The target is a polymerase nucleotidyl transferase domain-containing protein from Candidatus Moranbacteria, and the sequence used may be just one domain of it. Its binding site combines the face of a helix, the edge of a neighboring β-strand and the loop at the N-terminus.

Target sequence: MTKIQGLENYKSVEIQNTILSHIDYLREHFYLEDLDFSIQGIIPFGSRILGFPGRESDLDIKIQYIGSAREDDLFNALNNKKTRLNIEDIEVDFYPEKILTNC

Starting binder, an 82-residue minibinder: QSERERRLREFVADFMAELAEQVDLMKAHGITFVRFPTPDGDTVDLTVHPDGSVAVTASDPELDALLQAEVAAFNEERRRRQ

Folding the sequences together gives this model.
């Protein structure tokens, strides 16, 4: 699978599991403030994926979701400084994108 | 050219080696789509359909062709197993 600069020793599924477990933790501890969302897609992007990072670049992850949560509210909850995810000292920035329900 | 082909075949081999685990993770979490950017600026898009079959497309035509052959075999094997 794709190798993320700075995380080359991790499989993509391991990184995805870490992300999903973190979001589950935030749900369990009420950091998501009753936001209604269901993750449908995961899209890593940004300089660490394209091979041009500064050594201190964040890991940018787009989260496609369905549900009534507003994108801005979910963005603020997922990227709160008190609860921000780090993988091997690399900060993860989440970019939620609301999509239409596929019936 | 031959170095590019080697890199593409290595990517495909790595992708296919993890595909079953990736699909299982997606099904376990209700995820239907994951995009895998490549170092060359291309993308590989993985979609999991409700029947358990997968669709893989790549923005690079050569990579896409290599993946299509492997994914067809993957889907065929999973269909045989039900």
């Amino acid at each position: 699978m794709t190798k993320i600069q700075g995380l080359e020793n991790y499989k993509s599924v391991e990184i995805q599991n870490t992300i999903l477990s973190h979001i589950d933790y935030l749900r369990e501890h009420f950091y998501l403030e009753d936001l209604d969302f269901s993750i449908q897609g995961i899209i890593p992007f940004g300089s660490r994926i394209l091979g041009f990072p500064g050594r201190e670049s964040d890991l940018d992850i787009k989260i496609q979701y369905i549900g009534s949560a507003r994108e801005d509210d979910l963005f603020n909850a997922l990227n709160n400084k008190k609860t921000r995810l780090n993988i091997e000292d690399i900060e993860v920035d989440f970019y939620p994108e609301k999509i239409l329900t596929n019936c | 050219q031959s170095e590019r082909e080697r890199r593409l075949r290595e990517f495909v081999a790595d992708f296919m080696a993890e595909l079953a685990e990736q699909v299982d993770l997606m099904k376990a979490h209700g995820i239907t789509f994951v995009r895998f950017p490549t170092p060359d600026g291309d993308t590989v898009d993985l979609t999991v359909h409700p029947d358990g079959s997968v669709a893989v497309t790549a923005s690079d035509p050569e990579l896409d062709a290599l993946l299509q052959a492997e994914v067809a075999a993957f889907n065929e094997e999973r269909r045989r197993r039900q």

Every structure and outcome here was predicted by computer, and none has been tested experimentally.

In the starting design, the binder's first helix lay against the target's M1, K11 and helical residues from V13 to L20. Binder I31, in the following loop, touched target L20, I39 and I42. Binder T32, F33 and R35 then paired with target Q40 and I42 through backbone hydrogen bonds, as strands do in a sheet. At each step, a script mutated the best binder so far, called the parent, and the variant was compared with it.

The first step, D14E+Q22L+H29Y, was predicted to be harmful. Leucine at binder position 22 still touched target V13 but lost the glutamine's contact with M1 and its hydrogen bond to Q16. Binder Y29 stayed on target L20 and added a hydrogen bond to S21, while E14 only grazed the N-terminal loop. The lost bond may have mattered, but no single mutation could be blamed. The starting design remained the parent.

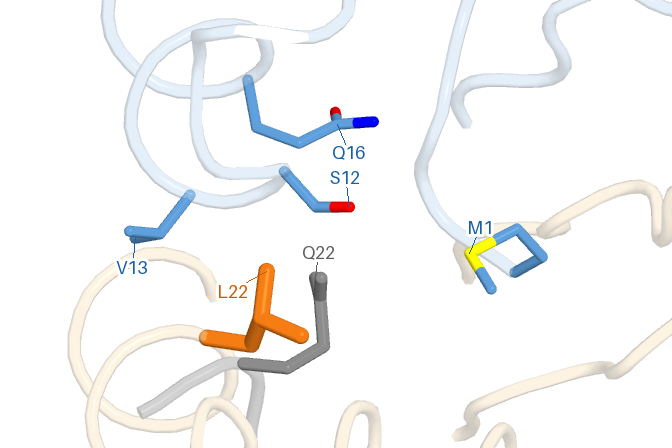
Q22L near target M1, S12, V13 and Q16, with the old side chain gray, the new one orange and target residues blue. Here and below, any dashes link polar atoms that lie close in one sampled model; the description keeps to bonds found in a majority of the models.

Next came H29Y+I31V+V34I, a predicted gain. The tyrosine reached target D24 as well as L20, and isoleucine at 34 settled against target Q16, which valine had only brushed. The smaller V31 kept target L20 but let go of I39 and I42. Fuller coverage of the target helix plausibly helped, though the credit could not be divided. All three mutations were carried forward.

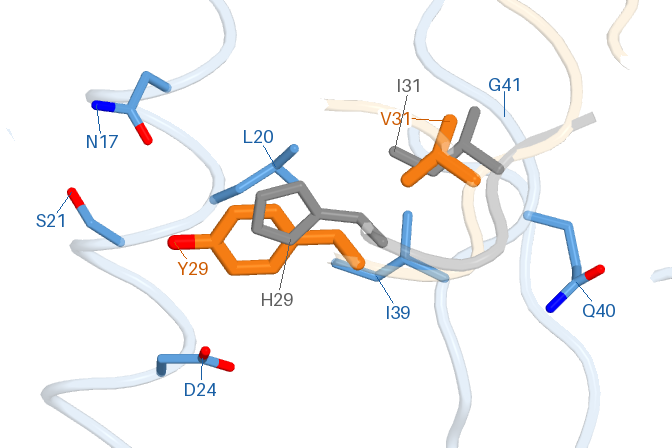
I31V and H29Y among target residues including L20, D24 and I39.

With F15Y+I34L+R35A, predicted binding was weaker. Binder Y15 still met target M1, and L34 touched Q16 and I42. A35 kept the backbone bond to target I42, as an alanine can, since that bond needs no side chain. Elsewhere, binder E21 lost its salt bridge to target K11 and E18 left M1. These indirect losses may have contributed, and the variant was dropped.

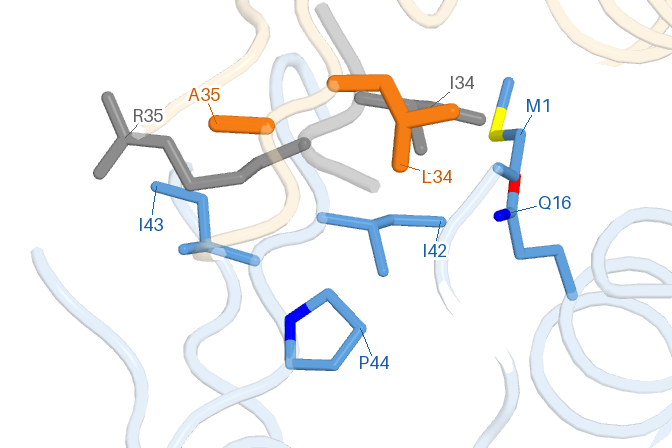
R35A and I34L beside target Q16, I42 and I43.

Q22L, now tried alone, was expected to help. In this parent the glutamine had no hydrogen bond to target Q16 to lose, and both it and the leucine rested on V13. A nonpolar side chain probably suited that valine better than an amide did. Nearby, binder E18 gained contact with target S12 and a hydrogen bond to the V13 backbone. The leucine was kept, even though it had been part of a rejected set earlier.

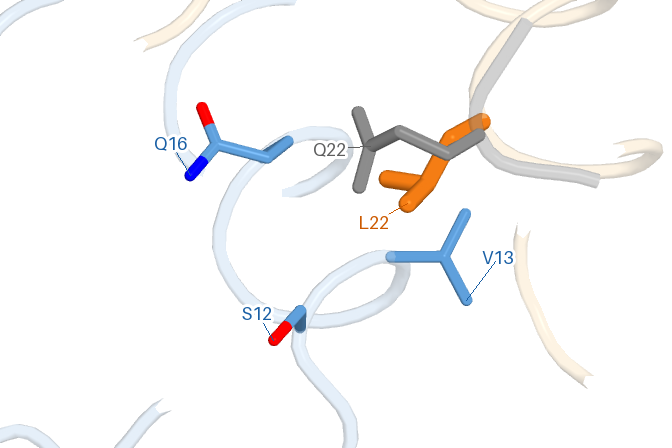
Q22L facing target S12, V13 and Q16.

The fifth step combined Y29L+V31L+F33Q and gave a large predicted loss. The variant could not be placed reliably on the target, so there were no new contacts to read. In the parent, binder Y29 and V31 shared target L20, V31 also reached I39, and F33 lay over G41 and I43. Glycine leaves room for a flat ring, so removing the phenylalanine may have been costly, but all three changes were suspects. None was retained.

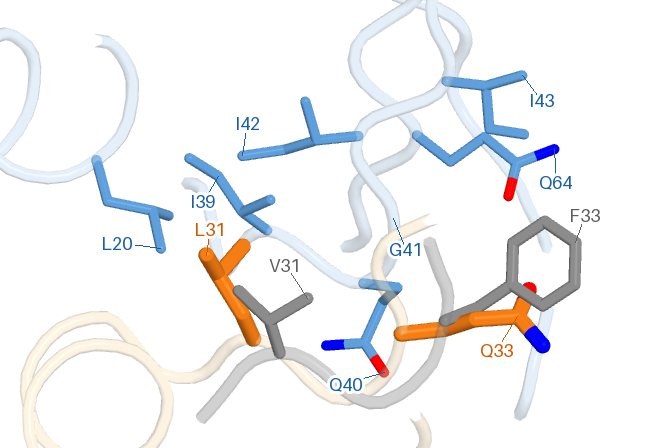
F33Q and V31L with target L20, I39, G41 and I43.

D14E by itself was predicted to be harmless, with no clear benefit. The longer acid touched target M1 more lightly, and binder F11 and F15 lost M1 too, while E18 gained a hydrogen bond to its backbone. Chain ends are often mobile, which may make such contacts cheap to rearrange. The parent stood.

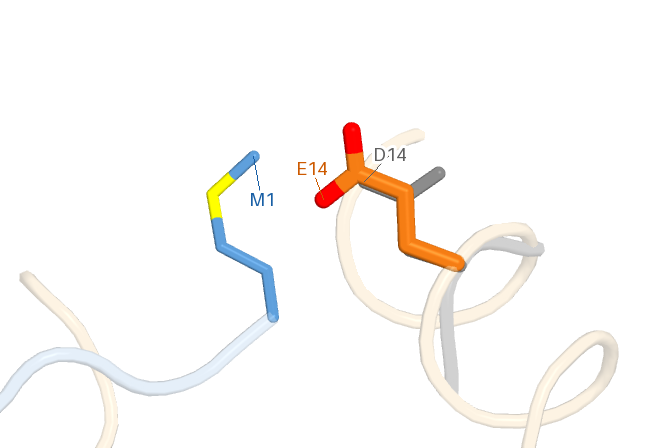
D14E next to target M1.

Q1S likewise left predicted binding about the same, and was not adopted. Neither side chain at the binder's first position made lasting contact with the target. Binder F11, D14 and F15 all lost target M1 without evident cost, again suggesting that these contacts contributed little.

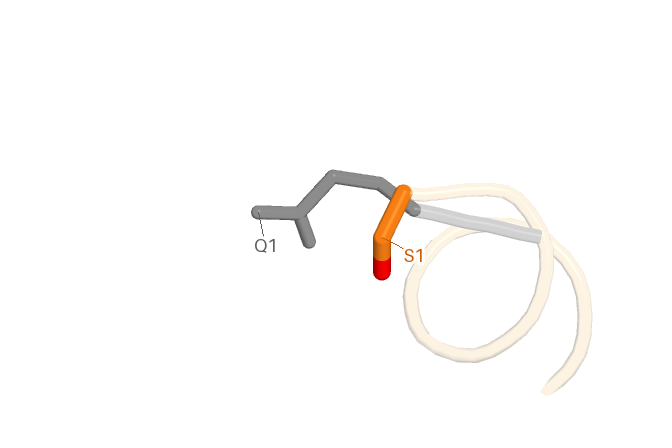
Q1S, with no target residue close enough to be drawn.

The variant carrying F11L+L25G+F36M was expected to be a weaker binder. Binder L25 had covered target Q16, N17 and L20, whereas glycine only skimmed Q16. Glycine also tends to destabilize helices, making this mutation the likeliest cause, though it was not isolated. Binder L11 loosened its hold on target M1, and M36 touched S12 as phenylalanine had. The set was discarded.

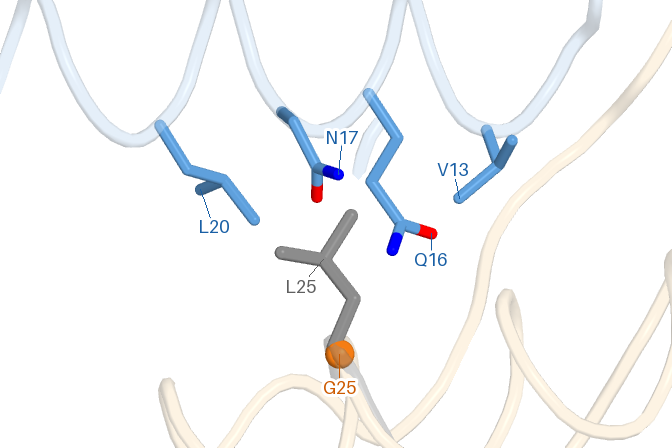
L25G opposite target V13, Q16, N17 and L20.

L22A was predicted to be very harmful. Alanine scarcely reached target V13, and binder E18 lost its hydrogen bonds to the backbone of S12 and V13. Together with Q22L, this suggested that position 22 needed enough nonpolar bulk to meet V13, and that this contact helped hold E18 in place. Leucine stayed.

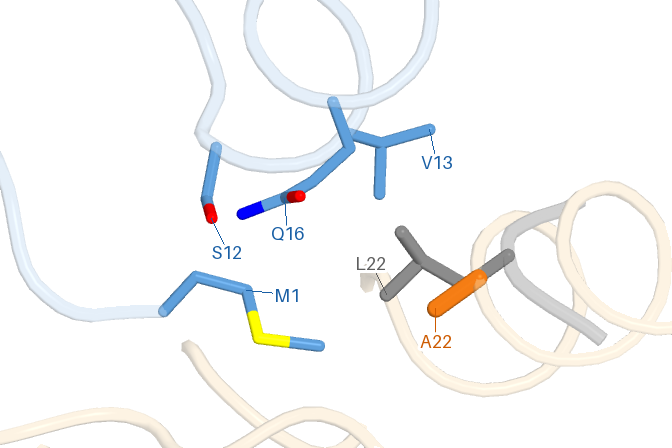
L22A near target M1, S12, V13 and Q16.

In the tenth step, E18G+L22F+F36L made predicted binding much weaker. No trustworthy arrangement of the complex emerged. All three original residues had gathered around target S12 and V13. Glycine removed the side chain that bonded to the backbone there, phenylalanine may have been too bulky beside V13, and leucine replaced the ring against S12. Their separate effects were unknown, and the parent was retained.

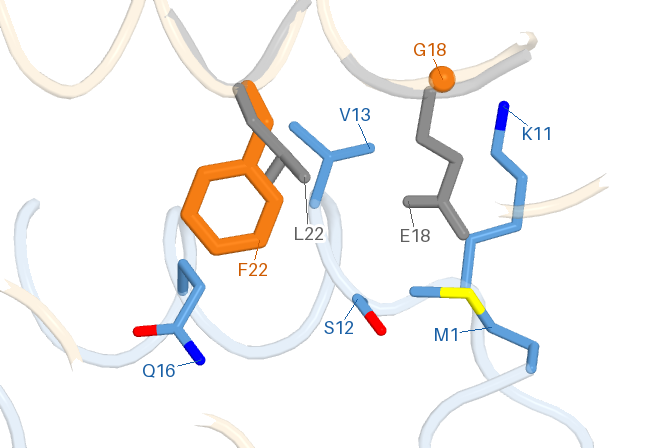
E18G and L22F overlaid on the parent's pose, near target K11, S12 and V13.

D14E+V44A+L66M was predicted to be helpful. Binder E14 formed a hydrogen bond to the backbone of target M1, while F11 and F15 moved off that residue. Positions 44 and 66, in the binder's second strand and second helix, made no consistent target contact before or after. Because D14E alone had been neutral, these two may have acted through the binder's own fold, but the contacts did not settle the matter. All three entered the parent, which now held every mutation from the rejected first step, a reminder that effects depend on context.

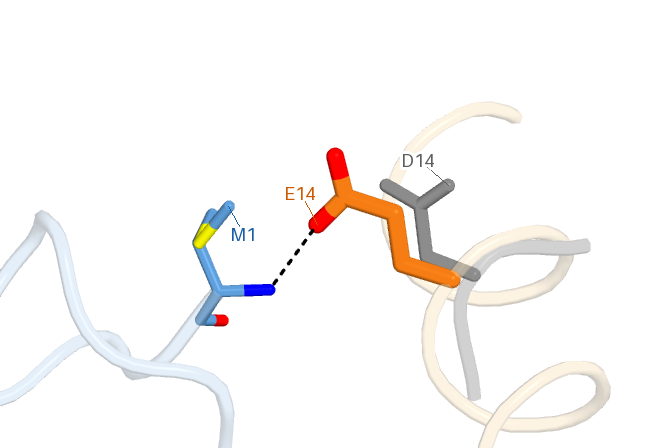
D14E alongside target M1.

Y29R+F33M+T57V came out as a predicted loss. Binder R29 looked attractive, keeping target L20 while adding a salt bridge to D24 and a hydrogen bond to N17. However, M33 lost the ring's contact with target G41, although strand pairing survived, and V57 stayed away from the target. Exposed polar bonds compete with water and may not have repaid the loss of two aromatic rings. The variant was set aside.

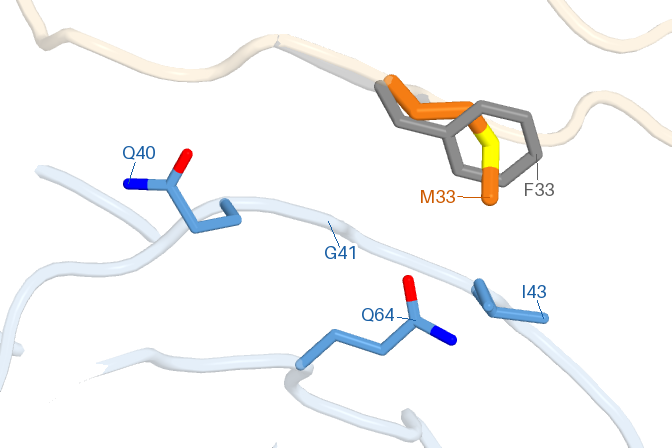
F33M beside target Q40, G41, I43 and Q64.

V31W was expected to hurt greatly, and was rejected. The binder's valine had nestled against target L20 and I39, where the target's helix and strand meet. With tryptophan, the binder's placement became uncertain, probably because the large ring system could not fit there.

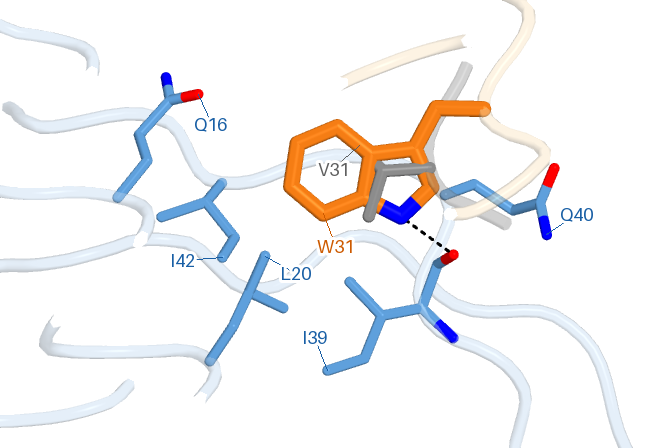
V31W with target residues including L20, I39 and I42.

At the same position, V31E also brought a large predicted loss and no dependable placement. Glutamate is much smaller than tryptophan, but it would put a charge against the hydrocarbon side chains of target L20 and I39. The two results suggested that this spot required both compactness and nonpolar character. Valine remained.

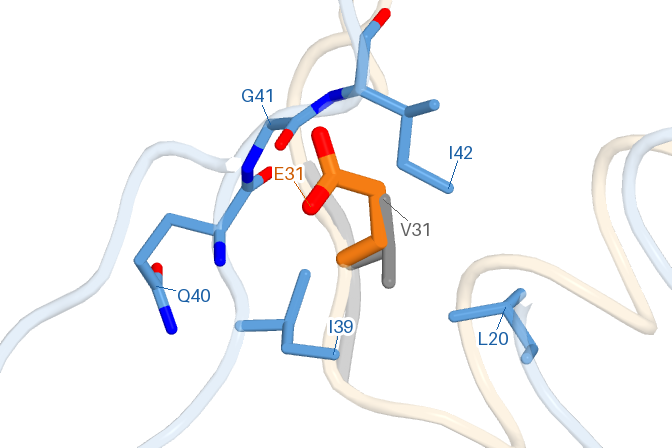
V31E overlaid on the parent's pose, near target L20, I39 and I42.

For L22M+R35Q+P39R, predicted binding was weaker. Binder M22 spread across target S12, V13 and Q16, and Q35 preserved the arginine's contacts with I42 and I43. R39 lost the proline's contact with target K3, perhaps because like charges repel. The methionine's wider reach did not make the set an improvement, and nothing was carried forward.

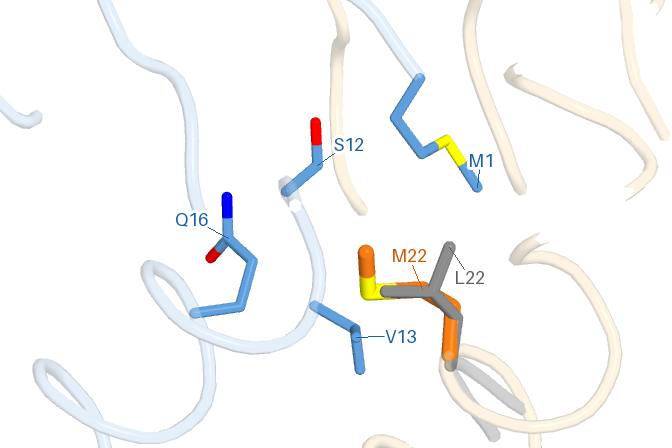
L22M among target M1, S12, V13 and Q16.

I34H was predicted to be harmful. Histidine kept the isoleucine's contacts with target Q16 and I42 and even added a hydrogen bond to Q16, but binder L25 lost target L20. A polar ring may have fitted this partly nonpolar space less well than isoleucine, whose branched side chain also favors strands. The parent was unchanged.

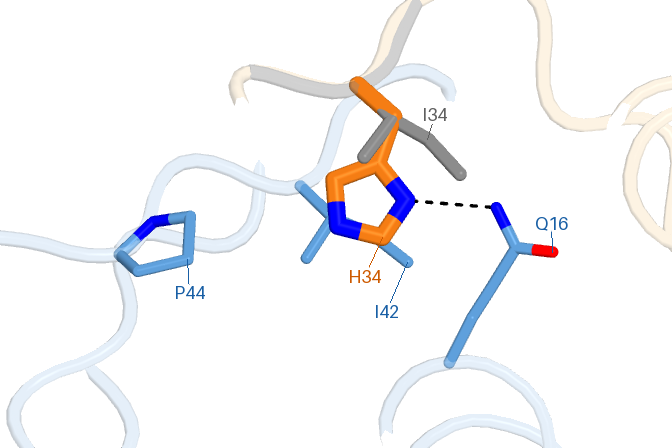
I34H near target Q16, I42 and P44.

R35H gave a design expected to be a much weaker binder. Histidine retained the backbone bond to target I42 and the contact with I43, so the local contacts did not explain the drop. Farther off, binder I34 lost target I42, and P37 and P39 lost K3, hinting that the strand had shifted. Renewed contacts with target M1 did not compensate, and arginine was kept.

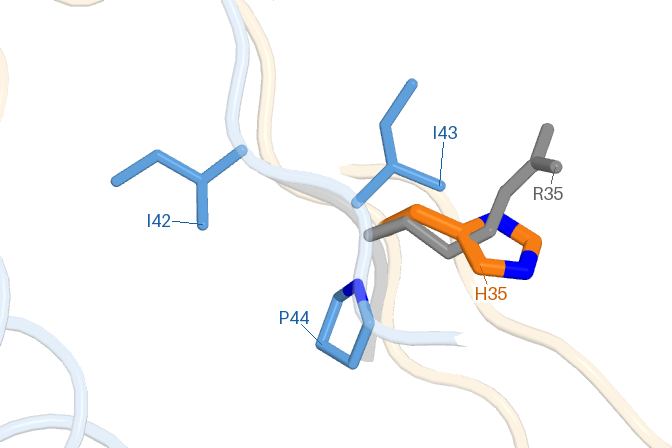
R35H beside target I42, I43 and P44.

E18K was predicted to be severely harmful, leaving the binder without a reliable position on the target. The binder's glutamate had touched target K11 and S12 and hydrogen-bonded to the backbone of S12 and V13. Backbone NH groups at the start of a helix are natural partners for a carboxylate. Lysine cannot accept such bonds and would bring positive charge near target K11, which probably explained the loss. It was not kept.

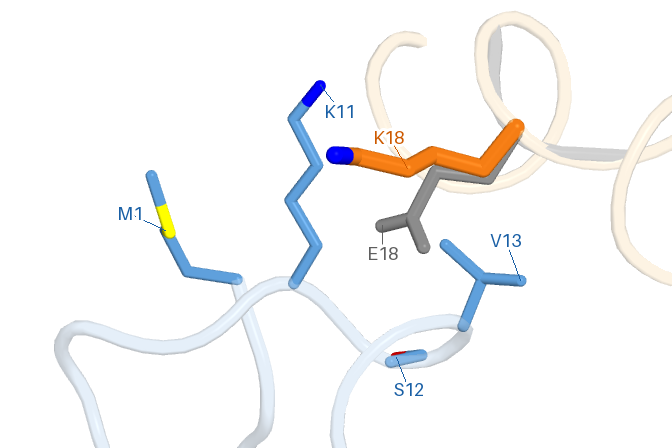
E18K overlaid on the parent's pose, near target M1, K11, S12 and V13.

The best design overall came from the eleventh step and differed from the start by D14E+Q22L+H29Y+I31V+V34I+V44A+L66M. Its predicted binding was far stronger than the starting design's, and its interface was modelled with confidence.

Final binder sequence: QSERERRLREFVAEFMAELAELVDLMKAYGVTFIRFPTPDGDTADLTVHPDGSVAVTASDPELDAMLQAEVAAFNEERRRRQ

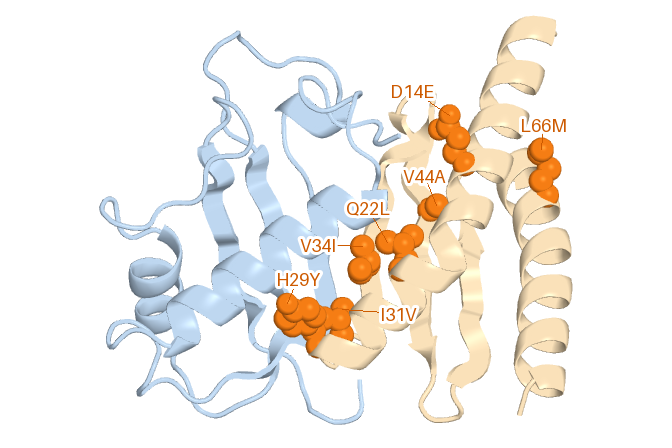
The whole final complex, with the target pale blue, the binder pale orange and side chains that differ from the start as orange spheres.

Against this target, the predictions favored a binder that gripped the helix while pairing with the adjacent strand. On the binder's helix, they favored glutamate at 18 to bond with the backbone of target S12 and V13, and a medium-sized nonpolar residue, leucine, at 22 against V13. Leucine at 25 and tyrosine at 29 covered target Q16, N17, L20 and D24, though their support came only from combined mutations. Binder position 31 called for a compact nonpolar side chain against target L20 and I39.

Along the binder's strand, the favored arrangement kept backbone bonds from positions 32, 33 and 35 to target Q40 and I42. Isoleucine at 34 and arginine at 35 each outdid histidine. Phenylalanine at 33, over target G41 and I43, and proline at 39, beside K3, looked worth keeping, although neither was changed alone. Contacts with target M1 appeared largely dispensable.

The predictions disfavored positive charge at binder position 18, a very small side chain at 22, bulk or negative charge at 31, and histidine at 34 or 35. They also cautioned against trading well-fitted nonpolar contacts for an extra hydrogen bond or salt bridge.